User: One acidic side chain stands out at this site: an aspartate on a helix of the target, a gamma carbonic anhydrase family protein from Candidatus Altarchaeales. A 77-residue minibinder sits against it, and every swap is made in that binder.

Target sequence: MRQQKIHKTAVILDGAKIIGDVNISENSSVFYNAVLRADRMKIIMGKFSNVQDNCIIHAEHNDVLIGDYVSIGHGAIIHGCKISDKCIIGMGAIIMEGAEIKEDCIIGAGAIVTENKVIPENSLVYGIPTKVIRKLTDDEIEYIKQNALTYVELAKKNKIL
Starting binder: GSSDDVDSPAARRRIRRIMRLLRRLEEKYIPDGSLYEYQYVEELVYSLAIREDLDIFRASEEQADALVREAIARARQ

Backbone model:
């Protein structure tokens, strides 16, 4: 079996399925019924990051690289892409193969980031297909980190249940 | 950008203010809600604020109240 490396502080909640070469770093979490499936490539989650309920992450043609302090909202669909540190992927968003999301971005709920699209750092993005709307404010940048930390605590509380 | 330099005491104060305000409103409208349900409503609030181009971190209590009520309505669809 190709190694799954799930840090002892990571929280995996009921119904989550983790298949193949998946690395999950410290204080990260995978919530209810999310599917992380690494068929031919690998999935790497950085620290203090979360994959929320019913998300699908599929690494078939490219690795899925998820940085530190990343929140992936309920029901998001993530294909082989790179999501850099301190990003929020909105609920129901779709990130397609080869996309790259630079640091400090917010991808709006329901947005579709198309294949090979590069989202520059510090961007607020939404739409189908996505458009960069503006740069993030200092408040929004701080919120990304605080949101990730909130999910660290939420995961711990749900693990006990 | 300079996004990796996020040490802003003013931003942290505004974040704490709005987080406390939203939780108070959530507890008002969903008095037996779980922490999980409150967090879900908060995410909808932030998503709605972004789509309305409203600066949630400087929102008035009236604006936050309206957003929380709308978020709860959407959560129940």
């Amino acid at each position: 079996m190709r190694q799954q490396k799930i840090h002892k502080t990571a929280v995996i909640l009921d119904g989550a399925k983790i298949i193949g070469d998946v690395n999950i770093s410290e204080n990260s979490s995978v919530f209810y019924n999310a599917v992380l499936r690494a068929d031919r490539m690998k999935i790497i989650m950085g620290k203090f990051s979360n994959v929320q309920d019913n998300c699908i992450i599929h690494a078939e043609h490219n690795d899925v690289l998820i940085g530190d302090y990343v929140s992936i909202g309920h029901g998001a669909i993530i294909h082989g892409c790179k999501i850099s540190d301190k990003c929020i992927i909105g609920m129901g968003a779709i990130i397609m193969e080869g996309a790259e999301i630079k640091e400090d971005c917010i991808i709006g709920a329901g947005a579709i980031v198309t294949e090979n699209k590069v989202i520059p750092e510090n961007s607020l993005v939404y739409g189908i297909p996505t458009k960069v709307i503006r740069k993030l404010t200092d408040d929004e940048i701080e919120y990304i980190k605080q949101n990730a930390l909130t999910y660290v605590e939420l995961a711990k509380k749900n693990k006990i249940l | 950008g300079s996004s990796d330099d996020v040490d802003s005491p003013a931003a942290r104060r505004r974040i704490r203010r709005i987080m406390r305000l939203l939780r108070r409103l959530e507890e008002k409208y969903i008095p037996d809600g779980s922490l999980y349900e409150y967090q879900y409503v908060e995410e909808l609030v932030y998503s709605l604020a972004i789509r309305e181009d409203l600066d949630i971190f400087r929102a008035s209590e009236e604006q936050a109240d309206a957003l929380v009520r709308e978020a709860i309505a959407r959560a129940r669809q």

The aspartate is Asp139. What surrounds it at the start?

Model: The binder's Arg14 forms a salt bridge with it, while Ala11 and Phe57 rest against it. The binder's Asp55 is also close, with the same negative charge. Nearby, binder helix 1 lies along the target's Glu142 and Tyr143, and helix 2 reaches Asn147, Tyr151, Leu154, Met91 and Leu124. Nothing here has been tested at the bench: the structures and the effect of every swap are model predictions.

User: Take R12Q first. Arg12, on helix 1, lies against the target's Glu142. What does losing its charge do?

Model: Computed binding is essentially unchanged, so the starting design remains the running best. Gln12 still touches Glu142. The arginine's positive charge probably adds little here, since a neutral side chain of similar reach does as well.

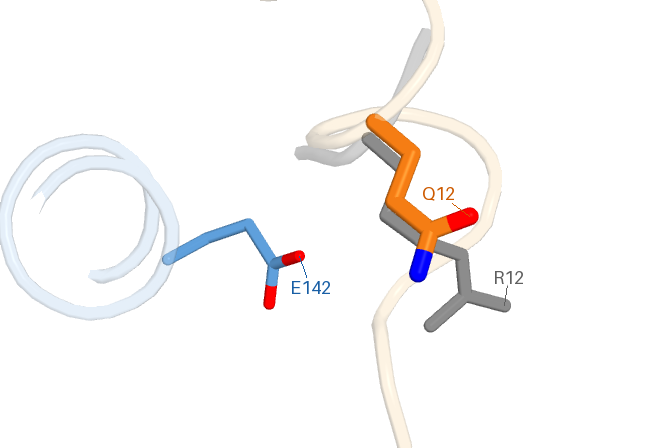
R12Q in close-up, with the old side chain in gray, the new one in orange and the target's Glu142 in blue. Dashes in these pictures mark polar contacts in a single prediction; a bond that most other predictions lack is treated as absent in the text.

User: Next is I50K. Ile50, on helix 2, sits against the target's Leu124 and Tyr126. Can a lysine work there?

Model: The swap is expected to hurt, and the running best stays put. The model finds no placement of this variant that it trusts, so there are no new contacts to read. A likely reason is that lysine brings a charge to a largely nonpolar patch.

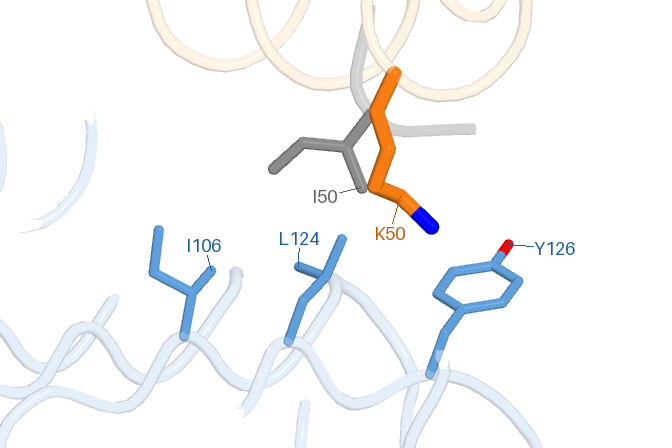
I50K in close-up, with the target's Ile106, Leu124 and Tyr126.

User: Now A11S. Ala11, on helix 1, touches Asp139 but has no polar group in its side chain. Does a hydroxyl matter?

Model: The modelled interface improves, and A11S is carried forward. Ser11 hydrogen-bonds to Asp139 and also touches Glu142. The inference is simple: a small polar side chain can satisfy an acidic neighbor in a way alanine cannot.

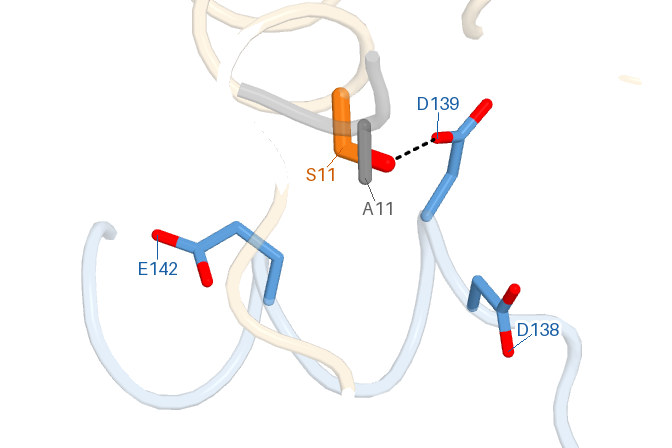
A11S in close-up, with the target's Asp138, Asp139 and Glu142.

User: Back to position 50 with I50F. This keeps the side chain nonpolar against Leu124 and Tyr126, but makes it larger and aromatic.

Model: I50F is predicted to bind much worse, and it is dropped. Again the model commits to no placement. Because phenylalanine is nonpolar, charge can't be the whole story at this position; the pocket may also have little room for anything bulkier than isoleucine.

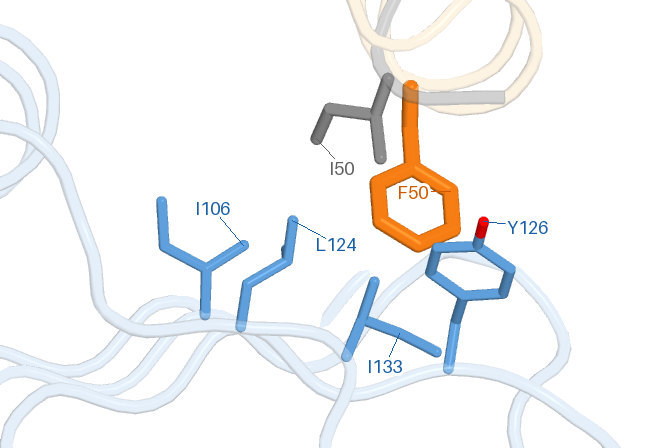
I50F in close-up, laid onto the earlier design's pose, with the target's Ile106, Leu124, Tyr126 and Ile133.

User: The next round pairs two swaps, D7K/Q39Y. Asp7, in the loop before helix 1, only grazes Glu142. Gln39, on helix 2, lies on Tyr151 and Leu154. What happens?

Model: There is no real change in predicted binding, and the running best stands. Lys7 has no lasting contact with the target, while Tyr39 keeps Leu154 and trades Tyr151 for Thr150. With both changed at once, small opposing effects could be hidden.

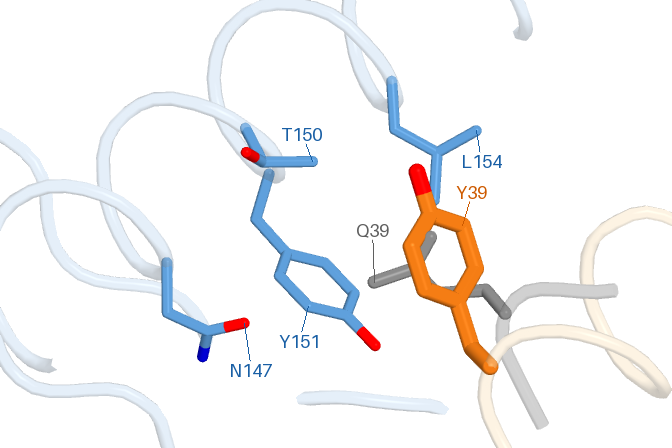
Q39Y in close-up, with the target's Asn147, Thr150, Tyr151 and Leu154.

User: Another pair: V6L/L44V. In the running best, Val6 has no lasting contact, and Leu44 on helix 2 touches the target's Met91. Both swaps are nonpolar for nonpolar.

Model: Even so, this is expected to be a far weaker binder, and neither swap is kept. The model gives no reliable placement. The contacts don't explain so large a drop, and the pair doesn't show which swap is responsible.

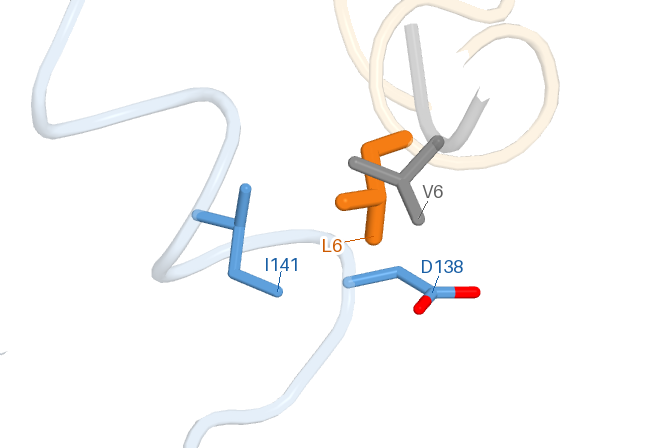
V6L in close-up, laid onto the earlier design's pose, with the target's Asp138 and Ile141.

User: Then I15V. Ile15, on helix 1, touches Glu142, Tyr143 and Gln146. Does trimming it cost anything?

Model: No, computed binding goes up, and I15V joins the running best. Val15 keeps all three contacts and adds Asp139, while Met19, one turn along, now reaches Gln146. Ser11 lets go of Glu142. The slightly smaller side chain probably fits this surface more closely.

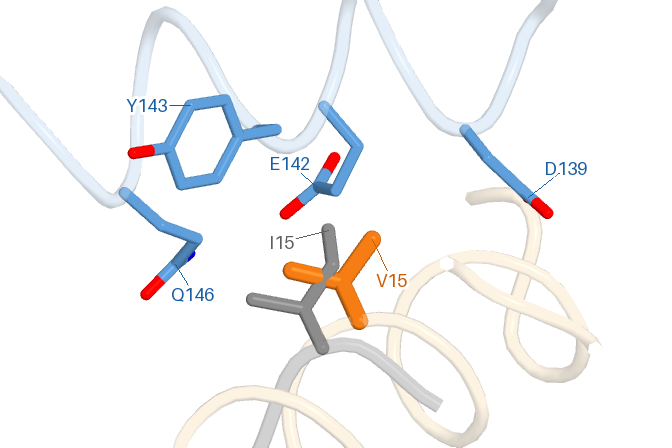
I15V in close-up, with the target's Asp139, Glu142, Tyr143 and Gln146.

User: Y36L/E43K comes next, both on helix 2. Tyr36 hydrogen-bonds to the target's Asp53 and His74. Glu43 hydrogen-bonds to Gln52 and Tyr151, and touches Met91.

Model: The modelled interface deteriorates badly, so both are rejected. No trustworthy placement emerges. Leucine can't hydrogen-bond through its side chain and lysine reverses the charge, so either change could do harm; this round can't separate them.

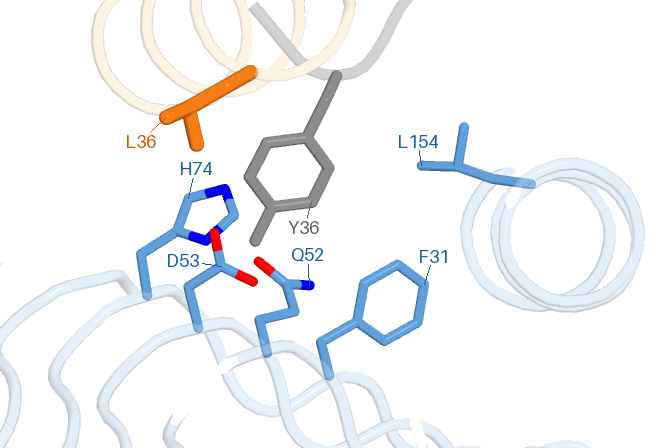
Y36L in close-up, laid onto the earlier design's pose, with the target's Phe31, Gln52, Asp53, His74 and Leu154.

User: What about L44F? Leu44 touches Met91, and phenylalanine offers a larger nonpolar surface.

Model: It makes no clear difference, and the running best is unchanged. Phe44 meets Met91 just as leucine does, so the extra bulk seems neither needed nor harmful.

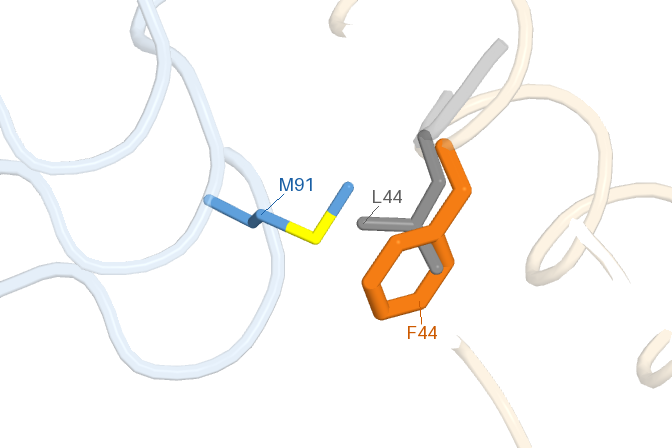
L44F in close-up, with the target's Met91.

User: Now R14T, which removes the arginine that forms the salt bridge with Asp139.

Model: This swap is expected to hurt a great deal, and Arg14 stays. The model no longer places the binder with confidence. Threonine is short and uncharged, so it can't replace the salt bridge, and as the only swap in the round it points squarely at this position.

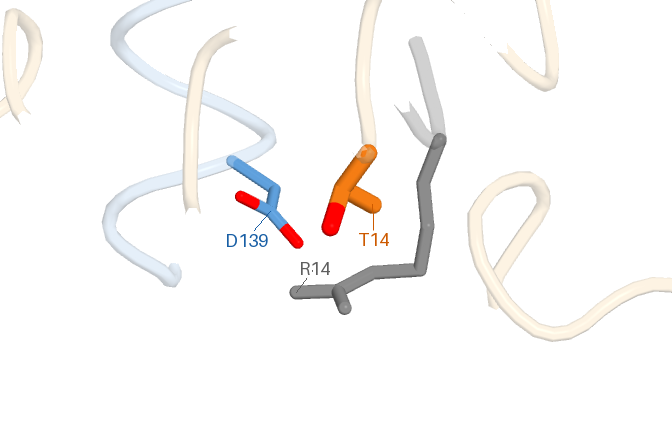
R14T in close-up, with the target's Asp139.

User: Y36V/Y40M returns to position 36. Tyr36 still hydrogen-bonds to Asp53 and His74, and Tyr40 lies on Met91.

Model: Predicted binding holds steady, though not enough to replace the running best. Val36 keeps only a contact with His74, Met40 only just meets Met91, and Glu43 loses its hydrogen bond to Tyr151. So losing Tyr36's hydrogen bonds need not be ruinous, which makes E43K a stronger suspect in the earlier Y36L/E43K failure, though not a proven one.

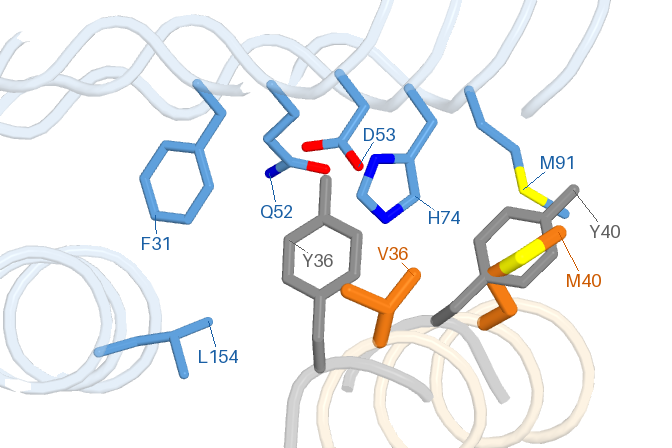
Y36V and Y40M in close-up, with the target's Phe31, Gln52, Asp53, His74, Met91 and Leu154.

User: L44I, then: the same size as leucine, but branched differently, facing Met91.

Model: It ranks level with the running best, which stays. Ile44 has no lasting contact with the target, so the touch on Met91 appears to be worth little by itself.

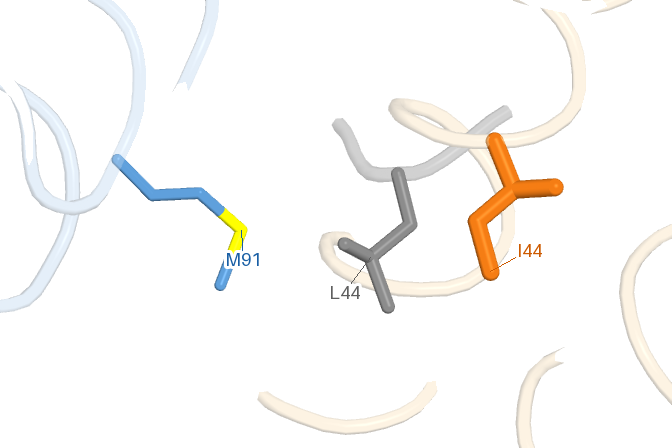
L44I in close-up, with the target's Met91.

User: L44V/F57L brings in a new position. Phe57, in the loop after helix 2, covers Asp139, Glu140 and Tyr143, while Leu44 touches Met91.

Model: The pair is predicted to bind worse and is set aside. Val44 loses Met91. Leu57 keeps all three of its neighbors, and Arg58 even gains a salt bridge with Asp139. The contact list therefore doesn't account for the loss; the missing aromatic ring is one possible cause.

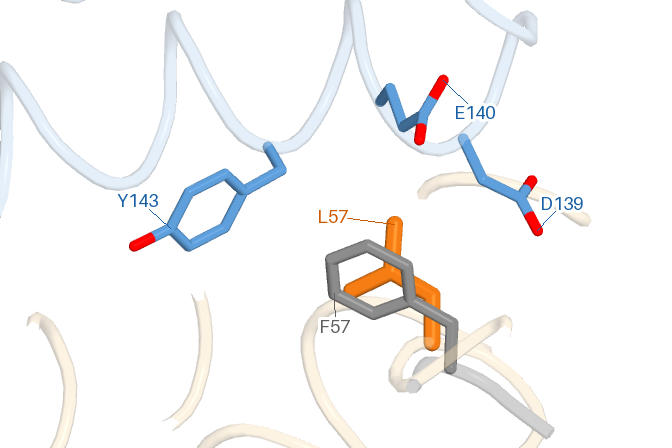
F57L in close-up, with the target's Asp139, Glu140 and Tyr143.

User: D7S/Y46I is next. Asp7 has no lasting contact in the running best, and Tyr46 on helix 2 rests on Tyr143.

Model: This is expected to be a stronger binder, and both swaps go forward. Ser7 hydrogen-bonds to Glu142, and Ile46 still covers Tyr143. Elsewhere, Gln39 gains a hydrogen bond to Asn147 and Glu42 one to Tyr143, while Glu43 leaves Met91. Replacing an acid near Glu142 with a neutral polar residue plausibly helps, but the two swaps aren't tested apart.

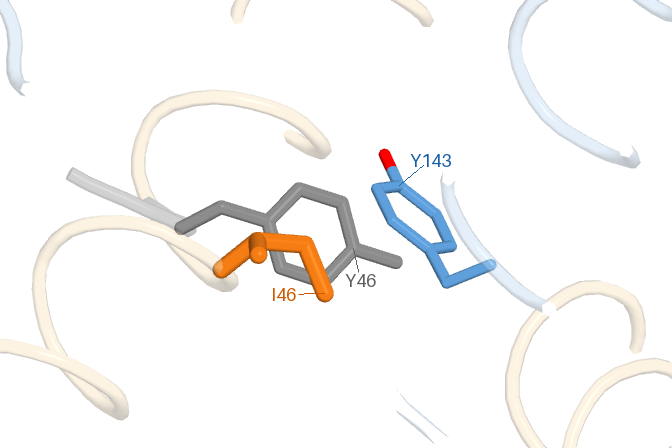
Y46I in close-up, with the target's Tyr143.

User: F57V now tests position 57 alone, with Phe57 still on Asp139, Glu140 and Tyr143.

Model: Computed binding goes down sharply, and Phe57 is retained. Val57 touches only Asp139. Valine is probably too small to cover the other two residues.

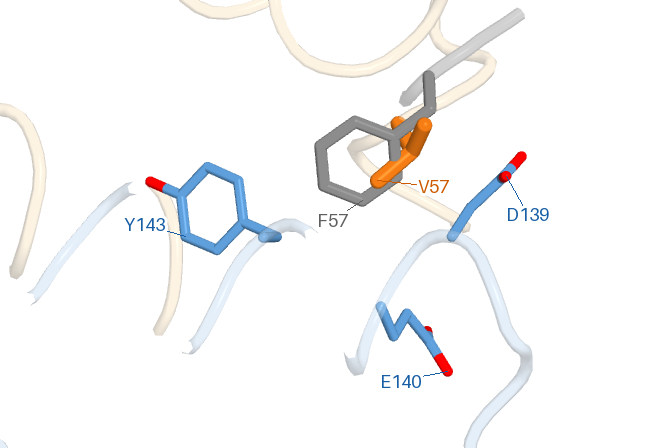
F57V in close-up, with the target's Asp139, Glu140 and Tyr143.

User: L35A/A71G follows. Leu35, at the start of helix 2, lies on the target's Lys157. Ala71, on helix 3, touches nothing on the target.

Model: The modelled interface improves, and the pair is adopted. Ala35 just grazes Leu154, and Gly71 stays clear of the target. Ile50 gains a backbone hydrogen bond to Arg134 and a contact with Glu140, and Arg51 reaches Tyr126, though Glu42 loses its bond to Tyr143. Those gains lie away from both swaps, so the cause remains open, as does each swap's share.

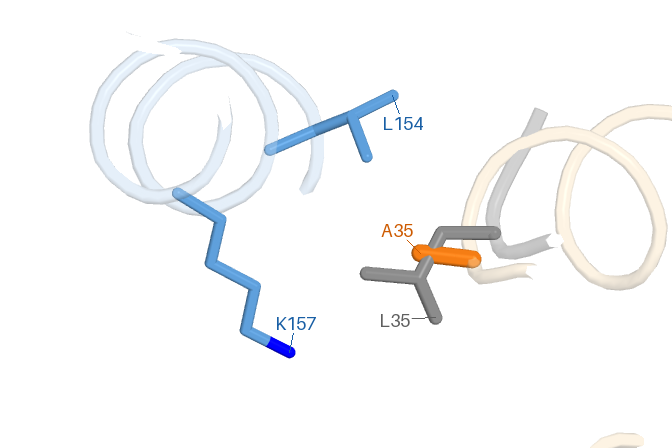
L35A in close-up, with the target's Leu154 and Lys157.

User: M19F/L54I: Met19, on helix 1, covers Tyr143 and Gln146, and Leu54 has no lasting contact.

Model: It is predicted to bind worse, so the running best holds. Phe19 touches the same two residues and Ile54 still touches none. Ser11 adds a contact with Asp139, but Ile50 loses its backbone hydrogen bond to Arg134. Stiff, flat phenylalanine may suit this spot less well than flexible methionine.

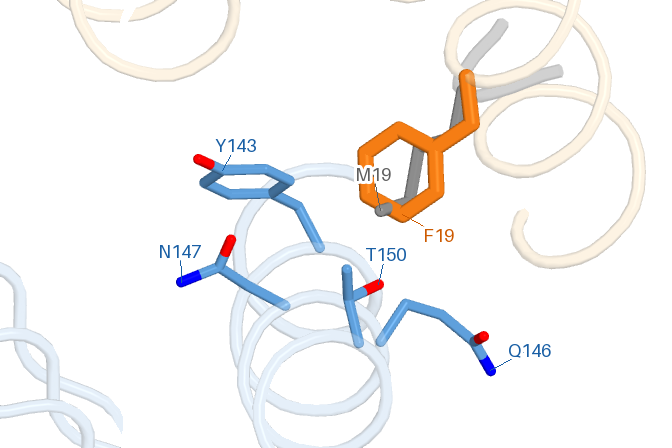
M19F in close-up, with the target's Tyr143, Gln146, Asn147 and Thr150.

User: And S3L/M19F? Ser3, near the start of the chain, grazes Glu103, and Met19 is again on Tyr143 and Gln146.

Model: This pair is also expected to hurt and isn't kept. Leu3 moves to Tyr69, and Phe19 keeps Tyr143 but not Gln146. Ser11 gains Asp139 and Tyr40 gains His74, while Ile50 loses both Arg134 and Glu140. M19F is common to both losing pairs, which casts doubt on it without isolating it.

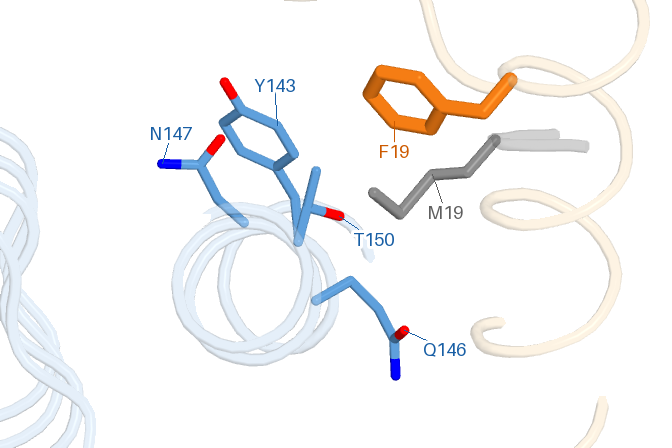
M19F in close-up, with the target's Tyr143, Gln146, Asn147 and Thr150.

User: Which design stands as the overall best?

Model: The one carrying A11S, I15V, D7S/Y46I and L35A/A71G, predicted to bind far better than the starting design.

Final binder: GSSDDVSSPASRRRVRRIMRLLRRLEEKYIPDGSAYEYQYVEELVISLAIREDLDIFRASEEQADALVREGIARARQ

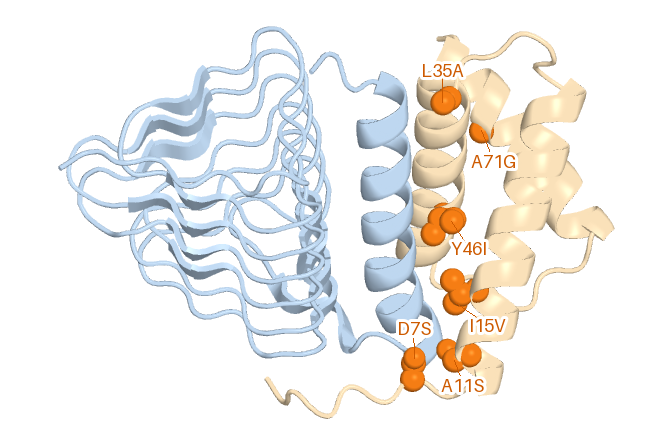
The whole final complex, with the target in pale blue, the binder in pale orange and the side chains that differ from the start as orange spheres.

User: So what does this target want from a binder?

Model: The predictions favor building around the target's Asp139, Glu142 and Tyr143. Position 14 needs a positive charge for Asp139; arginine supplies it, and threonine fails badly. Position 11 favors a small hydrogen-bonding residue, serine over alanine. Position 15 favors compact, branched valine. Position 57 wants phenylalanine: valine alone is much worse, and leucine loses too, though alongside L44V.

On helix 2, position 50 wants isoleucine against Leu124, not a charge or a bulky ring. Glu43, which hydrogen-bonds to Tyr151 in the final model, is best left alone, although E43K is only tried beside Y36L. Ile46 on Tyr143 and Ser7 on Glu142 look favorable as a pair, as do Ala35 and Gly71. Methionine looks safer than phenylalanine at position 19, again only from paired swaps.

Some positions are forgiving. Arg12 can become glutamine, and Leu44 can become phenylalanine or isoleucine, with little predicted effect; valine at 44 appears only in losing pairs. What to avoid, then, is losing the positive charge facing Asp139, shrinking the aromatic at 57, or forcing charge or bulk into the patch at 50.